Engineer: The target is a DNA-binding transcriptional regulator of the HxlR family, from Actinomycetes.

Target sequence: MSSDSVCTRFHVAMELIGARWSGAVIHMIFKGAHRYGDIKAAIPGINDTMLARRLRELESAGLVERRVLATSPVRAEYHLTRMGEELRPALDELVTWSHKWITLPGDHPGQAAG

Starting minibinder: SMSLKEIFGLFGEAAEKIKKEIREEGDKNPIEHFVAAANKIMKKVMDYPVENEVDNADEVFDEALEEAEKAYAKIMAALAAQ

Co-folded model of the target and the binder:
């Protein structure tokens, strides 16, 4: 608490990773969803327009890269760059926080720790 | 701006260039050259639905990969003929 003003780098980072669906996309890539269809299927409610836009933005920011694999069949996979992988500890902590504090429909009363 | 058909055609163009280089010069890394070309083409493929606001990016992406597979098969056939 040594400053009264926002850290500009933190604000920029939060605007990047906090865009609608961006955190979910990064999280599912962490979890091993690498093909476009696998990522889409792992995020209920995301549509093609939004997923394509988020992947383009994450790639442009250097967090995600596309790899074309010369296999049979030829595949394209989305992977975290070194920059993206360095977000893992922060996103892991955010996941932990979310399990403690976020209530979903159908959760039992009292799951939020207060 | 390129139509989707023109973008898909780039896979065939890349394959023909690499096939020619295999026949004439002994391309050192034809698979790496294909992967590099395909990745550049896939950037255009992914940009297309965003730039044109088309709500079928999944289908566009799948069709692009089918064209990539055709191109890759041509390169592999040319290598086998060496």
């Amino acid at each position: 608490m040594s400053s009264d003003s926002v850290c500009t780098r933190f604000h920029v980072a939060m605007e990047l990773i906090g865009a609608r669906w961006s955190g979910a996309v990064i999280h599912m890539i962490f979890k091993g969803a690498h093909r476009y269809g696998d990522i889409k299927a792992a995020i209920p409610g995301i549509n093609d327009t939004m997923l394509a836009r988020r992947l383009r933005e994450l790639e442009s920011a250097g967090l995600v890269e596309r790899r074309v694999l010369a296999t049979s069949p030829v595949r394209a996979e989305y992977h975290l760059t070194r920059m993206g992988e360095e977000l893992r500890p922060a996103l892991d902590e955010l996941v932990t926080w979310s399990h403690k504090w976020i209530t979903l429909p159908g959760d039992h009363p009292g799951q939020a720790a207060g | 701006s390129m139509s989707l058909k023109e973008i898909f055609g780039l896979f065939g163009e890349a394959a023909e260039k690499i096939k020619k280089e295999i026949r004439e010069e002994g391309d050192k890394n034809p698979i790496e050259h294909f992967v590099a070309a395909a990745n550049k083409i896939m950037k255009k493929v992914m940009d297309y639905p965003v730039e044109n606001e088309v709500d079928n990016a999944d289908e566009v992406f799948d069709e692009a990969l089918e064209e990539a597979e055709k191109a890759y098969a041509k390169i592999m056939a040319a290598l086998a003929a060496q």

Analyst: All structures and binding outcomes here are computed predictions, with no experiment behind them.

Engineer: What does E69D do, in the binder's third helix?

Analyst: The modelled interface improves greatly, and this variant becomes the current lead. Like the glutamate, Asp69 rests against target Val74 and hydrogen-bonds to its backbone, but it also meets target Pro73. The shorter side chain probably fits this loop more snugly.

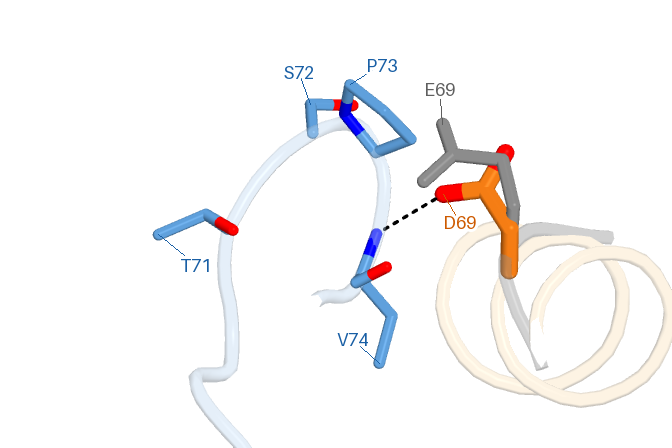
E69D beside target Pro73 and Val74, with the old side chain gray, the new one orange and target residues blue. Each close-up shows one of several predicted models, with close polar atoms joined by dashes; the text goes by what most predictions agree on, which may be fewer bonds.

Engineer: And N39Q in the second helix, with D58V in the third?

Analyst: That pair is far inferior by the score, with no reliable placement on the target. In the current lead, binder Asn39 hydrogen-bonds to target Arg66 and touches Val68, while binder Asp58 lies against target Tyr36. Either a longer amide or a branched valine could upset the fit.

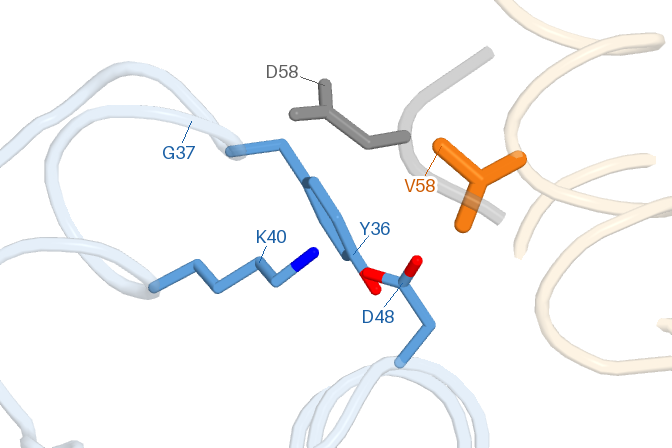
D58V laid onto the earlier pose, near target Tyr36, Lys40 and Asp48.

Engineer: How about A38L with A57H?

Analyst: The modelled interface deteriorates sharply, and the binder's position becomes uncertain. Binder Ala38 sits against target Val68, and binder Ala57 nestles against target Asp48 with a backbone hydrogen bond. Both spots may be short of room, though their effects cannot be separated.

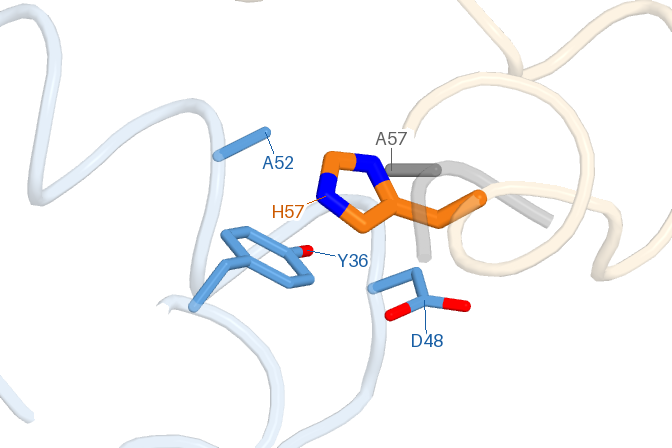
A57H superimposed on the earlier pose, with target Tyr36, Asp48 and Ala52.

Engineer: What comes of V50F and D69S?

Analyst: This variant is inferior by the score. Binder Phe50 covers target Ala52, Arg53 and Arg56 as valine does, but neighbouring binder Glu51 loses its salt bridge to Arg56. Binder Ser69 keeps the hydrogen bond to target Val74 while giving up the packing against it. Either loss could matter.

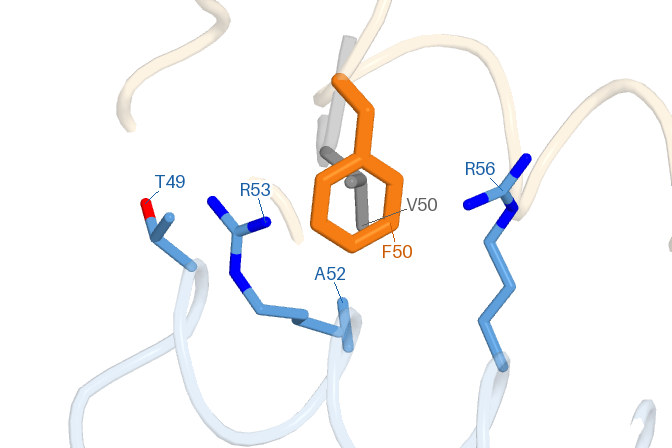
V50F among target Thr49, Ala52, Arg53 and Arg56.

Engineer: Suppose the edits are D47M and F61N.

Analyst: Then the modelled interface deteriorates badly, leaving no trustworthy arrangement. The edits remove binder Asp47, which pairs with the positive charge of target Arg56, and binder Phe61, which leans on target Tyr36 and Tyr78. Methionine cannot form a salt bridge, and asparagine is probably a poor substitute for an aromatic ring.

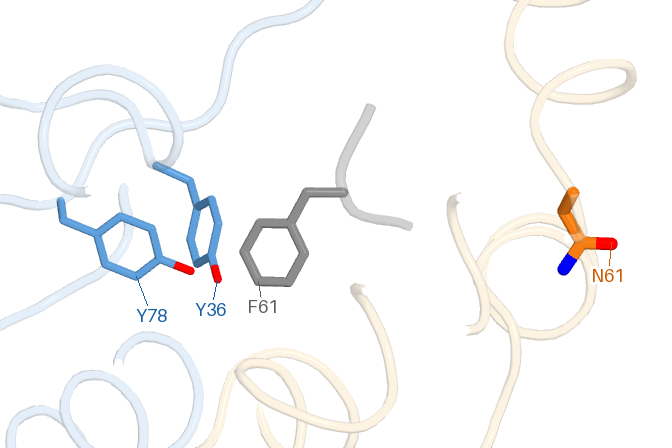
F61N overlaid on the earlier pose, beside target Tyr36 and Tyr78.

Engineer: What about A38W plus D69L?

Analyst: By the score it is far inferior, and no dependable complex emerges. Tryptophan may crowd target Val68, where binder Ala38 fits, and leucine cannot reproduce the side-chain hydrogen bond from binder Asp69 to the backbone of target Val74.

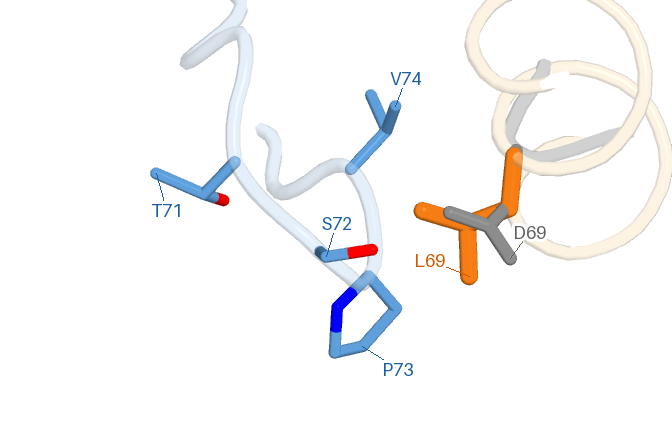
D69L placed on the earlier pose, along the target loop from Thr71 to Val74.

Engineer: And A38V with K43L, both in the second helix?

Analyst: The modelled interface deteriorates greatly. Binder Val38 still meets target Val68, and position 43 only grazes the target before and after. Farther off, binder Val50 and Glu51 let go of target Arg56, and binder Asp69 stops packing against target Val74. That suggests a shift of the binder, which either edit might cause.

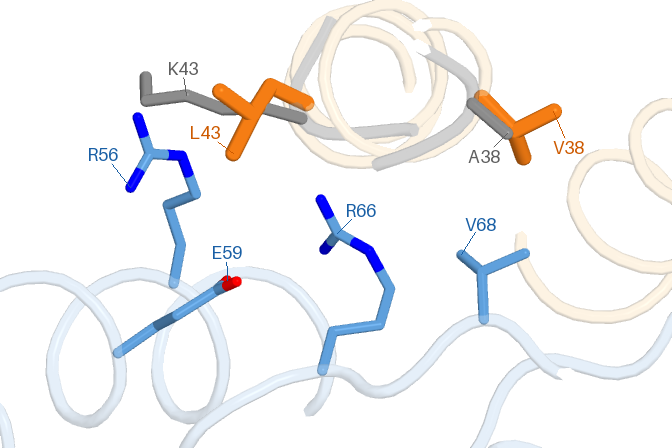
A38V and K43L with target Arg56, Glu59, Arg66 and Val68.

Engineer: How do E51D and D58G fare?

Analyst: They are superior by the score, and both join E69D in the current lead. Binder Asp51 preserves the salt bridge to target Arg56. Binder Gly58 gives up contact with target Tyr36 and makes a backbone hydrogen bond to target Asp48, while binder Ala57 loses its own. Removing an acidic side chain near Asp48 may ease the approach, but neither edit is tested alone.

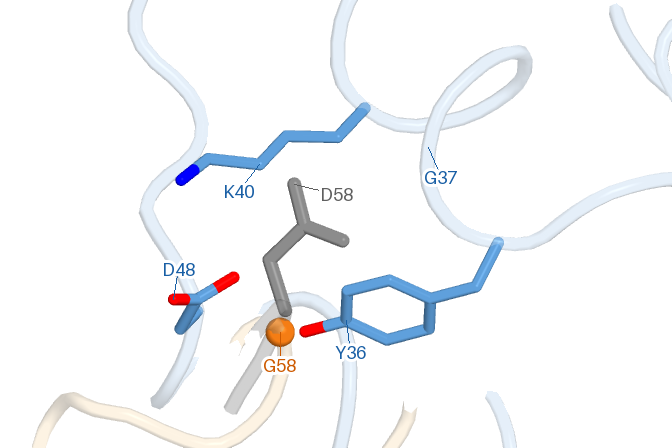
D58G near target Tyr36, Gly37, Lys40 and Asp48.

Engineer: What happens with M42E and A57W?

Analyst: The modelled interface deteriorates severely, with no convincing docking. In the current lead, binder Met42 lies along target Arg66 and binder Ala57 against target Asp48. Glutamate could in principle pair with the arginine, but it offers less nonpolar surface, and tryptophan adds considerable bulk. Either could be responsible.

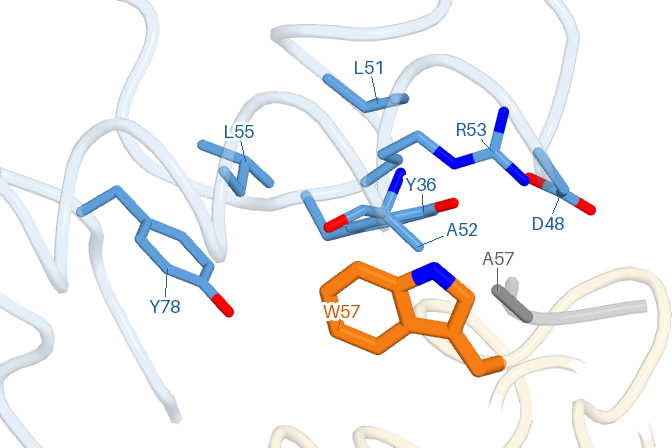
A57W laid over the earlier pose, amid target Tyr36, Asp48, Ala52 and Tyr78.

Engineer: And V50Y together with G58F?

Analyst: The result is far inferior by the score, and too uncertain in position for new contacts to be read. Large rings replace binder Val50, against the target helix, and Gly58, whose backbone bonds to target Asp48. Crowding at either site is plausible.

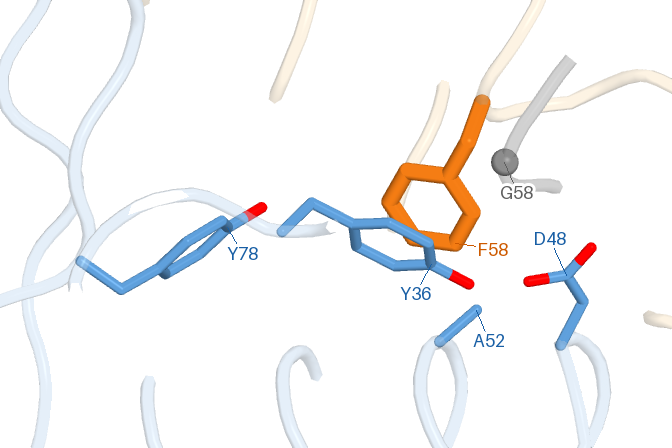
G58F mapped onto the earlier pose, with target Tyr36, Asp48, Ala52 and Tyr78.

Engineer: What about V50L and G58N, at those same positions?

Analyst: Again the modelled interface deteriorates steeply, without a settled placement. Leucine keeps valine's nonpolar character but presents another shape to target Ala52, Arg53 and Arg56, while asparagine puts a side chain back near target Asp48. At least one site seems sensitive to even moderate growth.

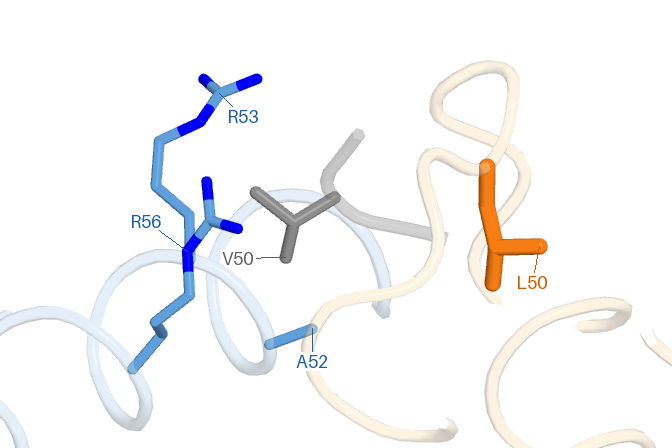
V50L set on the earlier pose, facing target Ala52, Arg53 and Arg56.

Engineer: Where do P49V and M76L land?

Analyst: The modelled interface improves, so the current lead takes on both. Neither original residue touches the target consistently; binder Val49 now just brushes target Ala52, and binder Leu76 has no lasting contact. Binder Ala57 regains its backbone bond to target Asp48, while binder Phe61 leaves target Ala76 and Tyr78. These contacts do not clearly explain the gain. Replacing proline might steady the second helix, but that edit is not isolated.

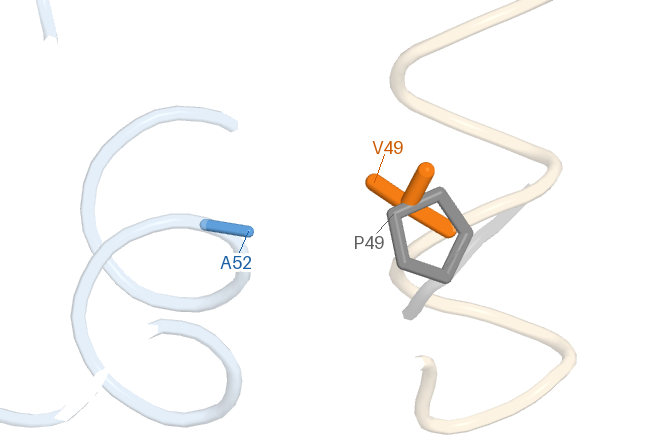
P49V next to target Ala52.

Engineer: What is the effect of N39W with Y72V?

Analyst: The variant is about level by the score, so the current lead stays. Binder Trp39 retains the backbone hydrogen bonding with target Arg66 and trades a side-chain bond for packing against it. Binder Val72 keeps target Val74 but misses Ala70, and binder Ala38 loses target Val68. Gains and losses may cancel.

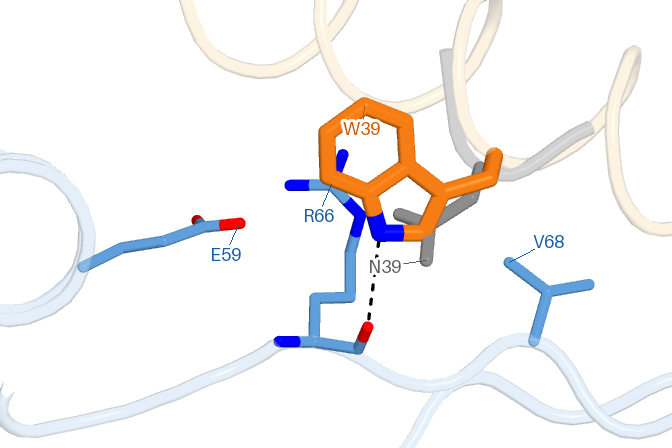
N39W beside target Glu59, Arg66 and Val68.

Engineer: And E53W in the binder's loop, with A68W in its third helix?

Analyst: The modelled interface deteriorates. Binder Trp53 lies against target Thr49 and Arg53, which the glutamate hardly reaches, and binder Trp68 touches target Val68 as well as Val74. However, binder Val35 and Ala38 come off target Val68, and binder Asn39 loses a hydrogen bond to target Arg66. The added bulk may displace more useful contacts.

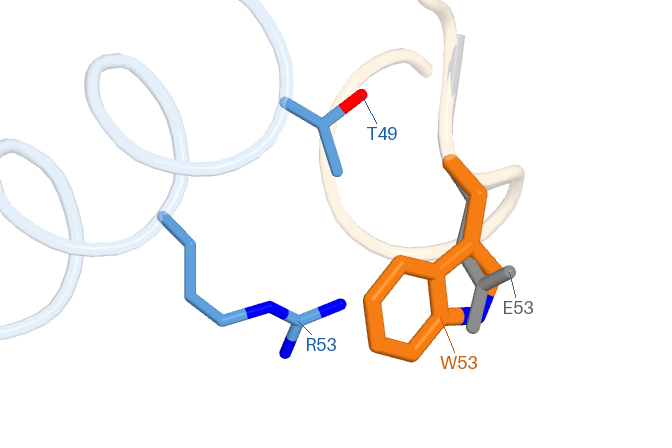
E53W with target Thr49 and Arg53.

Engineer: How does H33K with M46E compare?

Analyst: The modelled interface is essentially unchanged, and neither edit is kept. Binder position 33 makes no regular contact either way. Binder Glu46 still touches target Arg56, loses methionine's contact with target Ala52 and forms a salt bridge to target Arg66. Repulsion from nearby target Glu59 may offset that attraction.

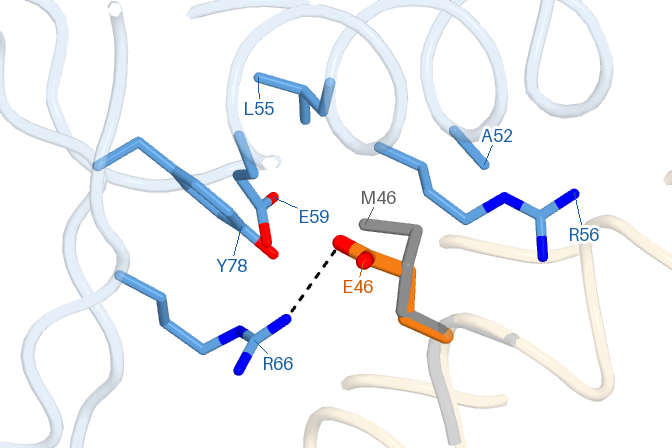
M46E among target Ala52, Arg56, Glu59 and Arg66.

Engineer: What does M46L do alone?

Analyst: It roughly ties by the score, leaving the current lead in place. Binder Leu46 rests on target Ala52 and Arg56 just as methionine does, so a similarly sized nonpolar side chain appears to serve equally well.

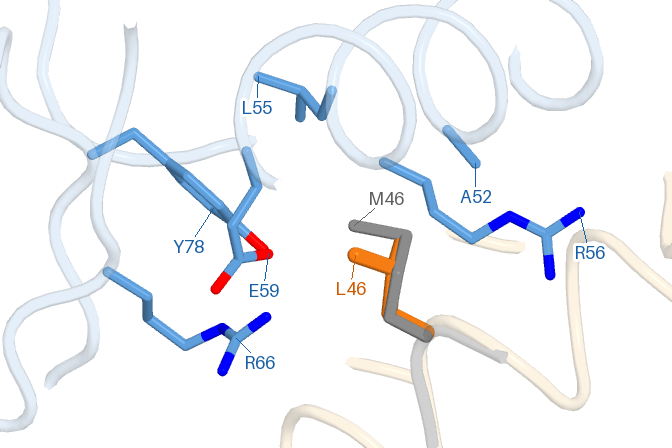
M46L near target Ala52, Leu55, Arg56 and Tyr78.

Engineer: And A57W by itself?

Analyst: That variant is inferior by the score. Binder Trp57 spreads across target Tyr36, Asp48 and Ala52, but lacks alanine's backbone hydrogen bond to Asp48. Binder Glu53 gains a salt bridge to target Arg53, and binder Phe61 recovers target Ala76 and Tyr78, yet these do not compensate. The ring probably holds the backbone away from its partner.

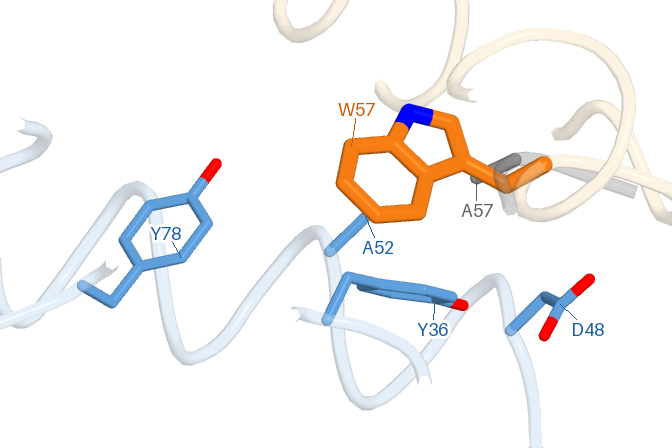
A57W with target Tyr36, Asp48, Ala52 and Tyr78.

Engineer: Which design ranks highest overall?

Analyst: The one carrying P49V, E51D, D58G, E69D and M76L. It is far superior to the start by the score, and its interface is predicted with confidence.

Final sequence: SMSLKEIFGLFGEAAEKIKKEIREEGDKNPIEHFVAAANKIMKKVMDYVVDNEVDNAGEVFDEALEEADKAYAKILAALAAQ

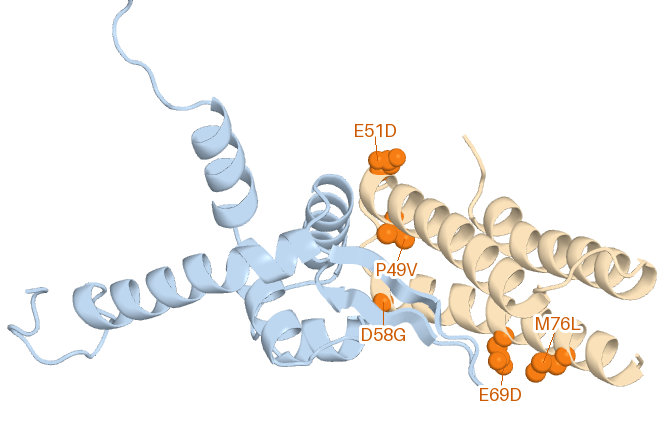
The whole final complex, with the target pale blue, the binder pale orange and side chains that differ from the start as orange spheres.

Engineer: So what does this target want from a binder?

Analyst: The predictions favor two closely fitting helices. On the binder's second helix, Val35, a small Ala38, Asn39 and Met42 cover the target strand at Arg66 and Val68. Acidic side chains at binder positions 47 and 51 pair with target Arg56, while a compact Val50 and methionine or leucine at 46 lie on the same target helix.

On the third helix, they favor alanine at 57 and glycine at 58, whose backbones bond to target Asp48, and an aromatic Phe61 against target Tyr36. Binder Leu65, Ala68 and Tyr72 line the target stretch from Ala70 to Ala76. The clearest single preference is aspartate over glutamate at binder position 69, touching target Pro73 and bonding to the backbone of Val74.

Binder positions 39, 46 and 72 tolerate some substitutions. The models disfavor tryptophan at 57 and, on the evidence of paired edits only, larger side chains at 38, 50 and 58, loss of aspartate at 69, and replacing Asp47 and Phe61 together. Extra bulk is best avoided wherever it costs an existing hydrogen bond or salt bridge.